Reshaping a nanobody against a T9SS sorting domain

The starting design is a nanobody that sits with all three CDR loops and part of its framework against the strands and loops of its target, a T9SS type A sorting domain-containing protein from a Saprospiraceae bacterium.

Target: MISFNSHQNFIKIEIFPNPAKENFVINVLDYNAEKMHLELFNLTGKRILIQRLFEGSNGIELGSVSSGVFVVKIFEQGRLVKSEKLIRL

Starting nanobody: QVQLVESGGGLVQPRGSLRLSCAASGFTLSDYVLSWYRQAPGKEREMVSTINNYTGNTNYSDSVKGRFTISRDNAKNTVYLHMNSLKPEDTAVYYCNAFNPDDDPWGQGTQVTVSS

Computed backbone of the complex, before any changes:
Amino acid sequence: MISFNSHQNFIKIEIFPNPAKENFVINVLDYNAEKMHLELFNLTGKRILIQRLFEGSNGIELGSVSSGVFVVKIFEQGRLVKSEKLIRL
Amino acid sequence: QVQLVESGGGLVQPRGSLRLSCAASGFTLSDYVLSWYRQAPGKEREMVSTINNYTGNTNYSDSVKGRFTISRDNAKNTVYLHMNSLKPEDTAVYYCNAFNPDDDPWGQGTQVTVSS
């Protein structure tokens, strides 16, 4: 899946699969992802998971997160650069 | 309030091992992603390893994969970095970091020196 970021820099971020089962991948291209992190939210707006990212492929394990709809937000140095609905089966 | 204190650094021979510890107080580990960074003289600080706040999912920089292991002990409110097969290139000050959007405390650093 190819997603556009809302940021003027050309950071390419791919999030797949969606729907996801036990895990999904965030692939960060063309930038130093070490200044980036992920936040996962449930529908009530509670932040469930925070994970720092490396350049390239980052596996995200959903573990005991229940099935349902979540929001994945990705930040660069505190600036939101991508927000995407994630469906956990 | 929130404090991180590193320990376990020192002088070690090549191919040796060390365990770094970082004791946290004033917060619970479940609310933070925990990371180890390092900075060699004249170099930028780089992230070496990280462990997320929920599933315990770990990740590593390419330079340390297969040699270093990050772990945490929630009962002791402590994060560890087990360093094996050490190389002179691993010589640096190692810093512990805990992060969430509201708080980003850092430890003071502990020196690791691998003799050449």
């Amino acid at each position: 899946m190819i997603s556009f970021n809302s940021h003027q820099n050309f950071i390419k971020i791919e999030i797949f699969p969606n729907p996801a089962k036990e895990n999904f991948v965030i692939n960060v291209l063309d930038y130093n992802a070490e200044k980036m992190h992920l936040e996962l939210f449930n529908l009530t707006g509670k932040r469930i998971l925070i994970q720092r990212l490396f350049e390239g492929s980052n596996g995200i394990e959903l573990g005991s997160v229940s099935s349902g709809v979540f929001v994945v937000k990705i930040f660069e140095q505190g600036r939101l650069v991508k927000s995407e609905k994630l469906i956990r089966l | 309030q929130v404090q991180l204190v590193e320990s376990g650094g020192g002088l070690v021979q090549p191919r040796g091992s060390l365990r770094l510890s970082c004791a946290a107080s004033g917060f619970t580990l479940s609310d933070y992603v925990l990371s180890w960074y390092r900075q060699a003289p004249g170099k930028e600080r780089e992230m070496v390893s990280t462990i997320n706040n929920y599933t315990g999912n770990t990740n590593y920089s390419d330079s340390v994969k297969g040699r270093f292991t990050i772990s945490r002990d929630n009962a002791k409110n402590t994060v560890y970095l087990h360093m094996n097969s050490l190389k002179p290139e691993d010589t640096a000050v190692y810093y512990c970091n805990a992060f969430n959007p509201d708080d980003d405390p850092w430890g003071q650093g502990t020196q690791v020196t691998v003799s050449s």

Numbering is sequential along each chain, not by an antibody scheme. The nanobody's Val33 (CDR1), Thr50 (CDR2) and Phe99 (CDR3) surround the target's Arg52, while its Tyr37, Asn97 and Asp104 make polar contacts with that arginine. CDR2 follows the target from Ile48 to Gln51, and Pro101 in CDR3 rests on the target's Arg47.

Every structure and binding verdict here comes from a computed model of the interface, not a measurement. Each variant mutates the baseline, the best nanobody so far.

Claim: the N59I, F99D variant is predicted to bind better than the baseline. Agree or disagree?

Result: Disagree; it is predicted to bind far worse, with no reliable pose. In the baseline, Asn59 in CDR2 touches the target's Phe54, and Phe99 lies against the target's His37, Ile50 and Arg52. A small, charged aspartate probably cannot replace that ring, though N59I may share the blame.

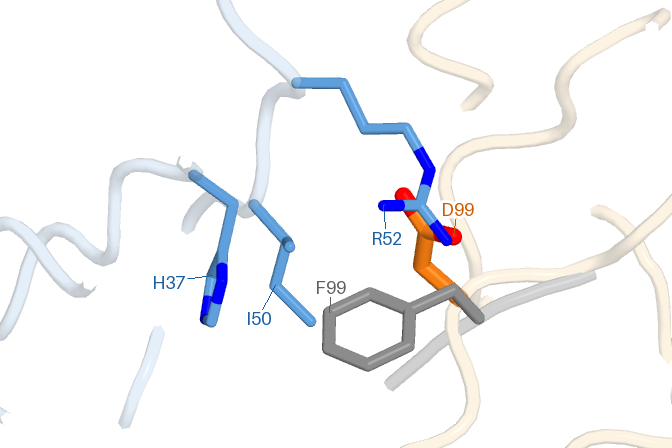
F99D overlaid on the earlier pose near target His37, Ile50 and Arg52, with the old side chain gray, the new one orange and target residues blue. Dashes in these pictures mark polar contacts in a single prediction; some don't hold up in repeat predictions, and the text doesn't count them.

Does the model favor N57R with P101R?

Result: No, predicted binding is far worse. Asn57 in CDR2 normally hydrogen bonds to the target's Gln51 and touches its Glu61. An arginine at 101 could be repelled by the target's Arg47, but without a dependable pose that remains a guess.

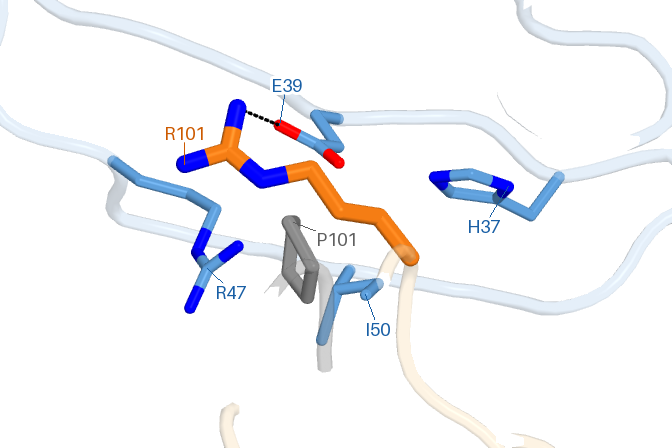
P101R with target His37, Glu39, Arg47 and Ile50.

Is a colleague right that F99V weakens predicted binding?

Result: Yes, greatly, and the model cannot place the nanobody confidently. Valine is hydrophobic but short and branched, and probably lacks the flat face that Phe99 presents to the target's His37 and Arg52.

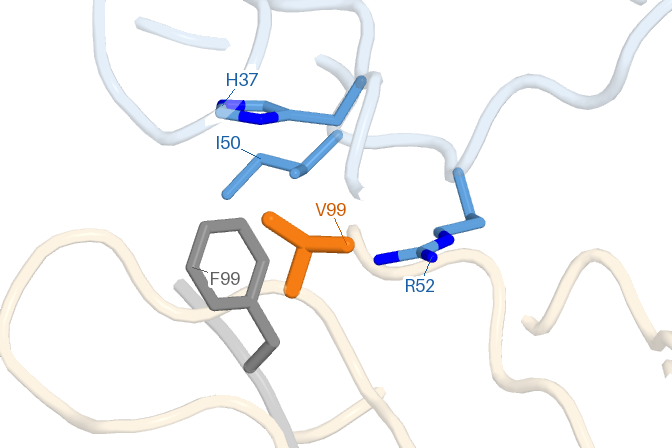
F99V with target His37, Ile50 and Arg52.

Claim: S35D with F99M improves predicted binding. Agree or disagree?

Result: Disagree; it comes out far worse, with no settled pose. Ser35 in CDR1 only grazes the target's Arg52, whereas Phe99 packs against it. Flexible methionine may be a poor substitute for a ring, but the pair's effects cannot be separated.

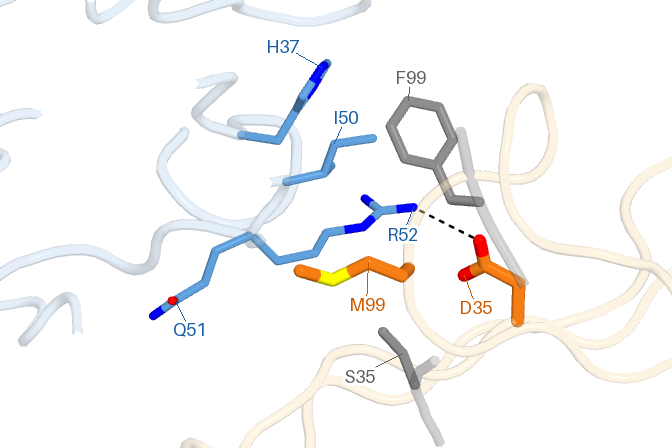
F99M and S35D with target His37, Ile50, Gln51 and Arg52.

Is the nanobody expected to bind better with Y54L and P101V?

Result: No, far worse. Tyr54 in CDR2 covers the target's Ile48, Leu49 and Val65 and hydrogen bonds to its Ser64, while Pro101 meets the target's Arg47. Both replacements are aliphatic, and with no trustworthy pose the contacts cannot say which matters.

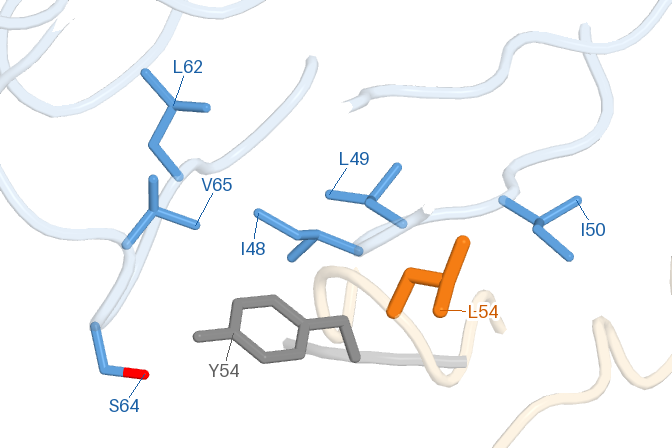
Y54L overlaid on the earlier pose near target Ile48, Leu49, Ser64 and Val65.

A colleague expects V33D with S35D to bind more poorly. Does the model agree?

Result: Yes, predicted binding falls sharply, and no clear pose emerges. Both CDR1 positions face the target's Arg52, so acids look tempting. But Val33 also packs on the target's Ile50, where a partly buried charge is likely to be costly.

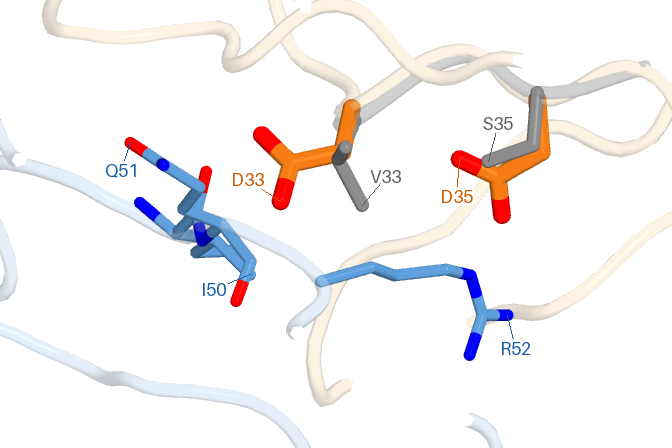
V33D and S35D overlaid on the earlier pose near target Ile50, Gln51 and Arg52.

Claim: N52G with P101M beats the baseline in the model. Agree or disagree?

Result: Disagree; predicted binding is far worse and the pose uncertain. Asn52 in CDR2 packs against and hydrogen bonds to the target's Gln51, and glycine has no side chain to do either. Replacing the proline beside the target's Arg47 may also hurt.

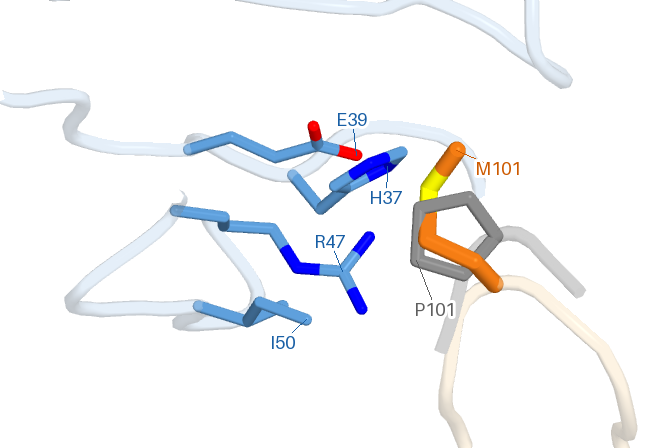
P101M with target His37, Glu39, Arg47 and Ile50.

Does S35D with F99Y improve predicted binding?

Result: Yes, and this becomes the baseline. Asp35 turns serine's glancing contact into a salt bridge with the target's Arg52. Tyr99 keeps a ring against the target's His37 and Arg52, though it leaves Ile50. Elsewhere, the nanobody's Tyr37 and Asp104 lose their bonds to Arg52, its Asp102 pairs with the target's Arg47, and its Thr50 reaches the target's Phe54. Since S35D fails alongside F99M, the ring seems necessary, but neither mutation is tested alone here.

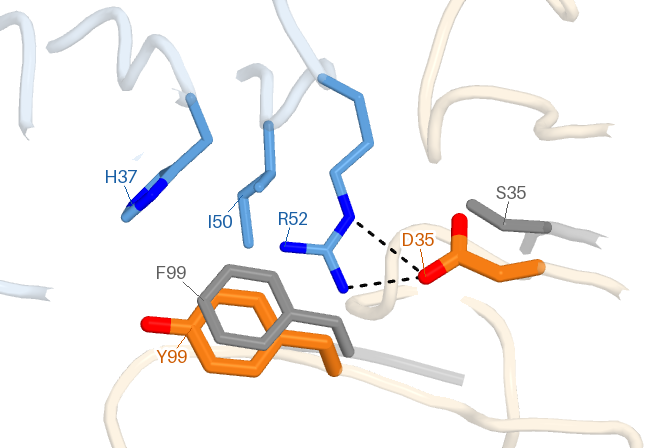
F99Y and S35D with target His37, Ile50 and Arg52.

Is it true, as a colleague thinks, that T50I with Y54R lowers predicted binding?

Result: Yes, by a wide margin, leaving no credible pose. Isoleucine may crowd the space Thr50 fills against the target's Arg52 and Phe54. Arginine, meanwhile, would bring charge to the hydrophobic target patch of Ile48, Leu49 and Val65 that Tyr54 covers.

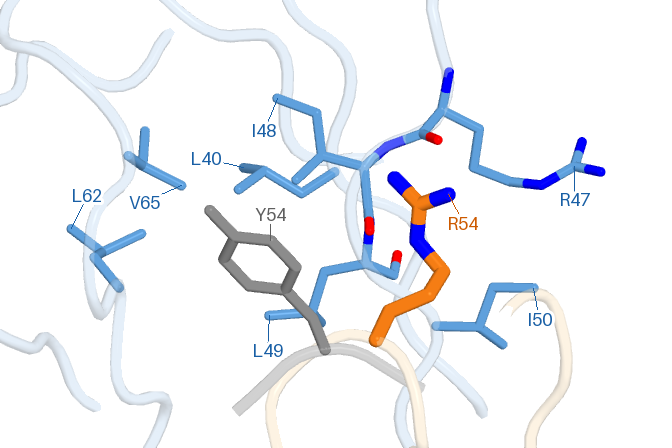
Y54R overlaid on the earlier pose near target Ile48, Leu49, Leu62 and Val65.

Claim: the T50A, T55Q variant is the better predicted binder. Agree or disagree?

Result: Disagree; it is far worse in the model. Ala50 still touches the target's Arg52 and Phe54, while position 55 in CDR2 swaps packing on the target's Glu61 for a hydrogen bond to its Ser64. The nanobody's Asp104 gains a salt bridge to the target's Lys35, but its Asn53 and Tyr54 lose contacts along the target's Ile48 and Leu49. That looser CDR2 grip may outweigh the gains.

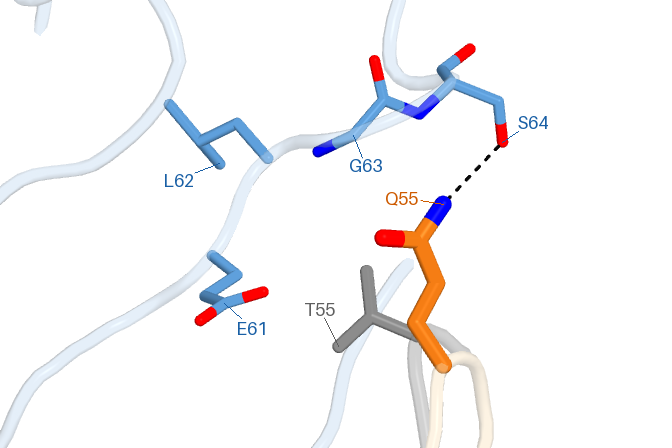
T55Q with target Glu61, Leu62, Gly63 and Ser64.

Does the model prefer T50A on its own?

Result: No, predicted binding is far worse, now without a reliable pose. With both alanine and isoleucine appearing in failed variants, threonine's size or hydroxyl seems well matched to the space beside the target's Arg52 and Phe54.

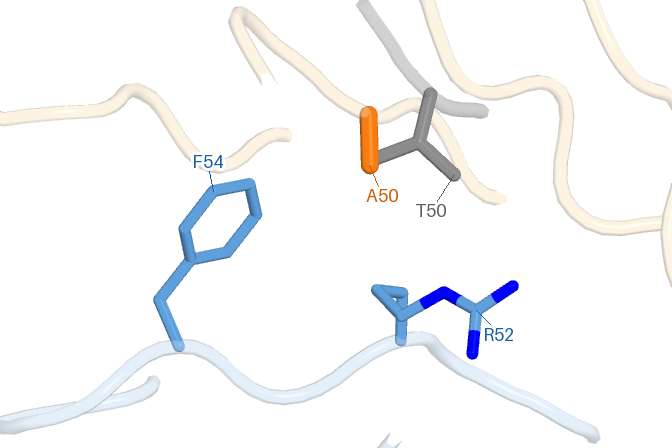
T50A with target Arg52 and Phe54.

A colleague suspects that Y54V with N100Y binds more poorly. Is that the prediction?

Result: Yes, far more poorly, and the placement is uncertain. Valine may be too short for the target's Leu49 patch, where Tyr54 sits. Asn100 in CDR3 just brushes the target's Arg47 and Ile50, and there may be no room for a tyrosine there.

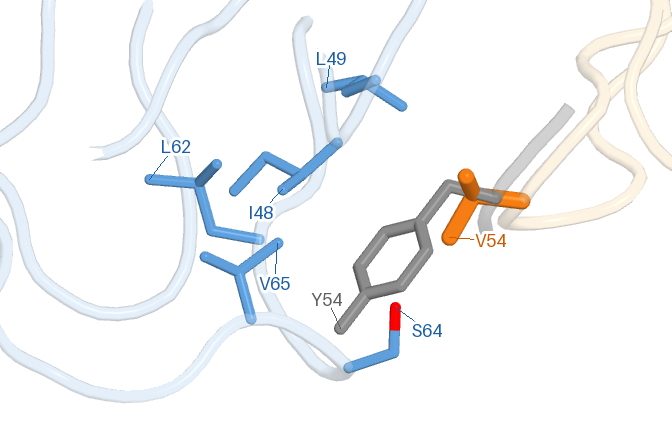
Y54V with target Ile48, Leu49, Leu62, Ser64 and Val65.

Claim: P101W strengthens predicted binding. Agree or disagree?

Result: Disagree; it is predicted to be far weaker, with no convincing pose. Pro101 now lies against the target's Glu39 and Arg47, and a bulky, mostly nonpolar indole is plausibly a poor fit beside those charges.

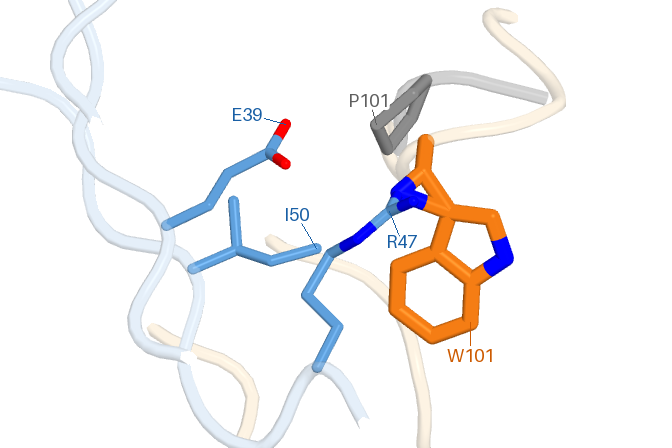
P101W with target Glu39, Arg47 and Ile50.

Is the nanobody predicted to bind better with Y54L and N57T?

Result: Yes, far better, and both mutations enter the baseline. Leu54 keeps the target's Leu49 but gives up tyrosine's packing on Ile48 and Val65 and its hydrogen bonds to Ser64 and the Val65 backbone. Thr57 packs on the target's Gln51 without asparagine's hydrogen bond, and the nanobody's Asn52 gains contact with Leu49. These mostly lost contacts do not explain the gain, though CDR2 may simply sit more comfortably. The earlier failure of Y54L with P101V evidently depends on its partner or background.

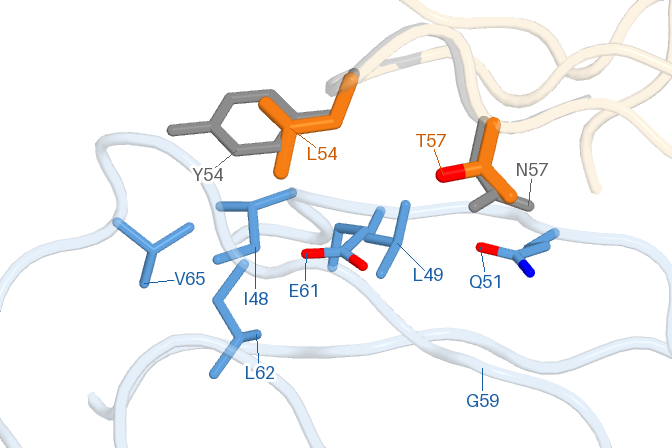
Y54L and N57T with target Ile48, Leu49, Gln51 and Val65.

Is a colleague right to expect weaker binding from P101Q?

Result: No, predicted binding is stronger, and the mutation is kept. Where proline rests on the target's Glu39 and Arg47, Gln101 hydrogen bonds to the target's His37 and Gly78 backbone and packs on its Phe75 and Gly78. Its own backbone, no longer restricted by proline's ring, hydrogen bonds to Glu39. The nanobody's Asp31 and Asn100 also take up contacts with Arg47, while its Asn52 leaves the target's Leu49. A slim, neutral, polar side chain appears to suit this site.

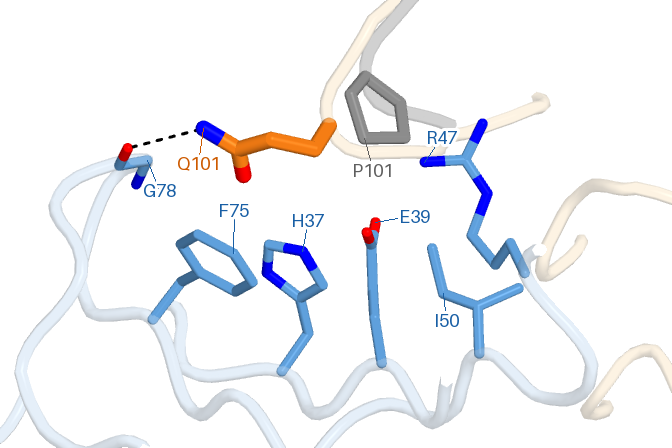
P101Q with target His37, Glu39, Phe75 and Gly78.

Claim: D35Q with Q101L gives a better predicted binder. Agree or disagree?

Result: Disagree; it is modelled as far worse and has no dependable pose. Gln35 lacks the charge for a salt bridge to the target's Arg52, and leucine cannot make glutamine's side-chain hydrogen bonds to the target's His37 and Gly78. Either loss could be responsible.

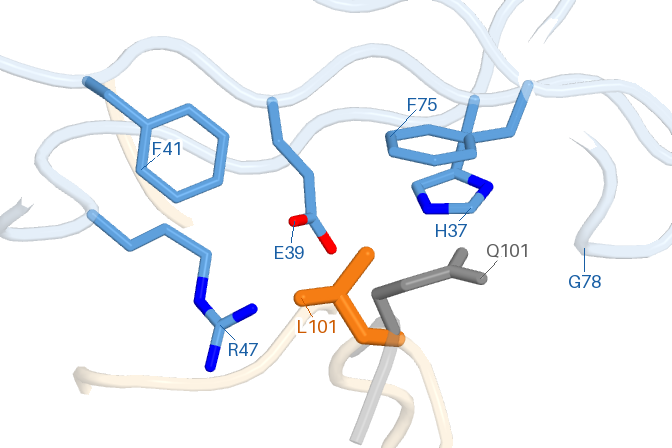
Q101L overlaid on the earlier pose near target His37, Glu39, Phe75 and Gly78.

Does predicted binding improve with D31Y and N53Y?

Result: No, it is far worse. In CDR1, Tyr31 packs on the target's Arg47 and Leu49 but forfeits aspartate's salt bridge to Arg47. Tyr53 finds no lasting contact, whereas Asn53 bonds to the target backbone at Ile48 and Ile50. The nanobody's Asn52 also shifts from the target's Gln51 to the Ile50 backbone. The added packing apparently cannot replace the polar anchors.

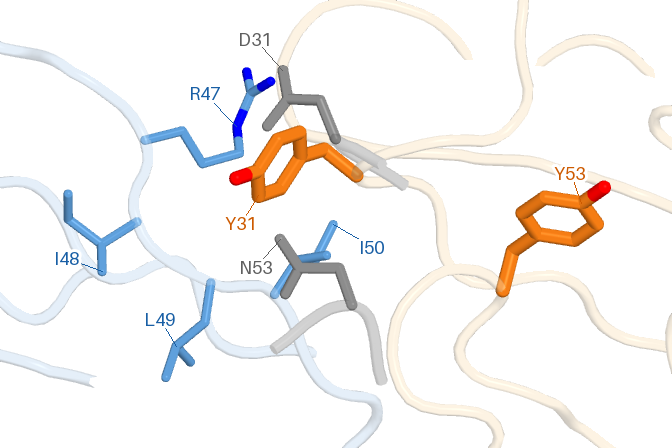
D31Y and N53Y with target Arg47, Ile48, Leu49 and Ile50.

A colleague thinks that Y99F will bind more poorly. Does the model agree?

Result: No, predicted binding is comparable, so the baseline keeps Tyr99. Both rings pack on the target's His37 and Arg52, and the hydroxyl seems dispensable. This hints that Asp35 drives the earlier gain from S35D with F99Y, although the background has since changed.

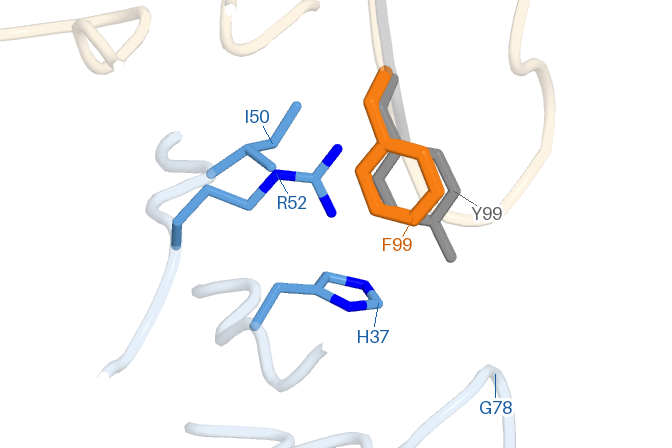
Y99F with target His37, Ile50, Arg52 and Gly78.

The best design overall carries S35D, Y54L, N57T, F99Y and P101Q. It has a confidently modelled interface and is predicted to bind far better than the starting nanobody.

Final nanobody: QVQLVESGGGLVQPRGSLRLSCAASGFTLSDYVLDWYRQAPGKEREMVSTINNLTGTTNYSDSVKGRFTISRDNAKNTVYLHMNSLKPEDTAVYYCNAYNQDDDPWGQGTQVTVSS

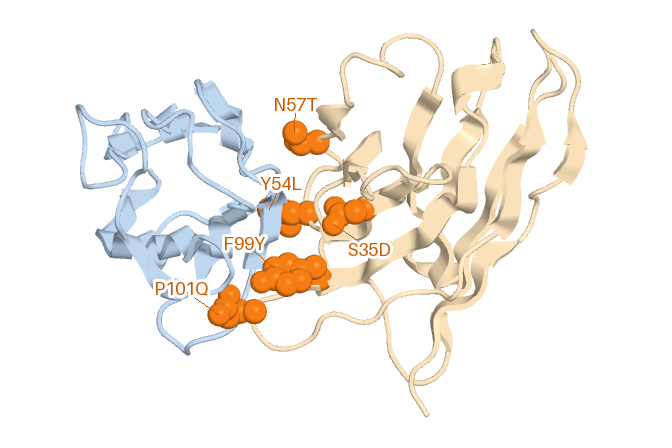
The final complex, with the target pale blue, the nanobody pale orange and side chains that differ from the start as orange spheres.

The predictions favor a binder that encloses the target's Arg52, with an aromatic ring at 99, an aspartate at 35, valine at 33, threonine at 50 and a hydrogen bond from Asn97. The target's Arg47 pairs with acids at binder positions 31 and 102, and the site formed by its His37, Glu39, Phe75 and Gly78 prefers glutamine at 101.

In CDR2, the predictions favor compact side chains: Asn53 for the target backbone at Ile48 and Ile50, Asn52 and Thr57 for the target's Gln51, and Leu54 for its Leu49 and Leu62. They argue most directly against valine at 99, alanine at 50 and tryptophan at 101. On weaker evidence from paired mutations, they also discourage other nonaromatic residues at 99, charge at 33 or 54, bulk at 53, and hydrophobic or positive replacements at 101.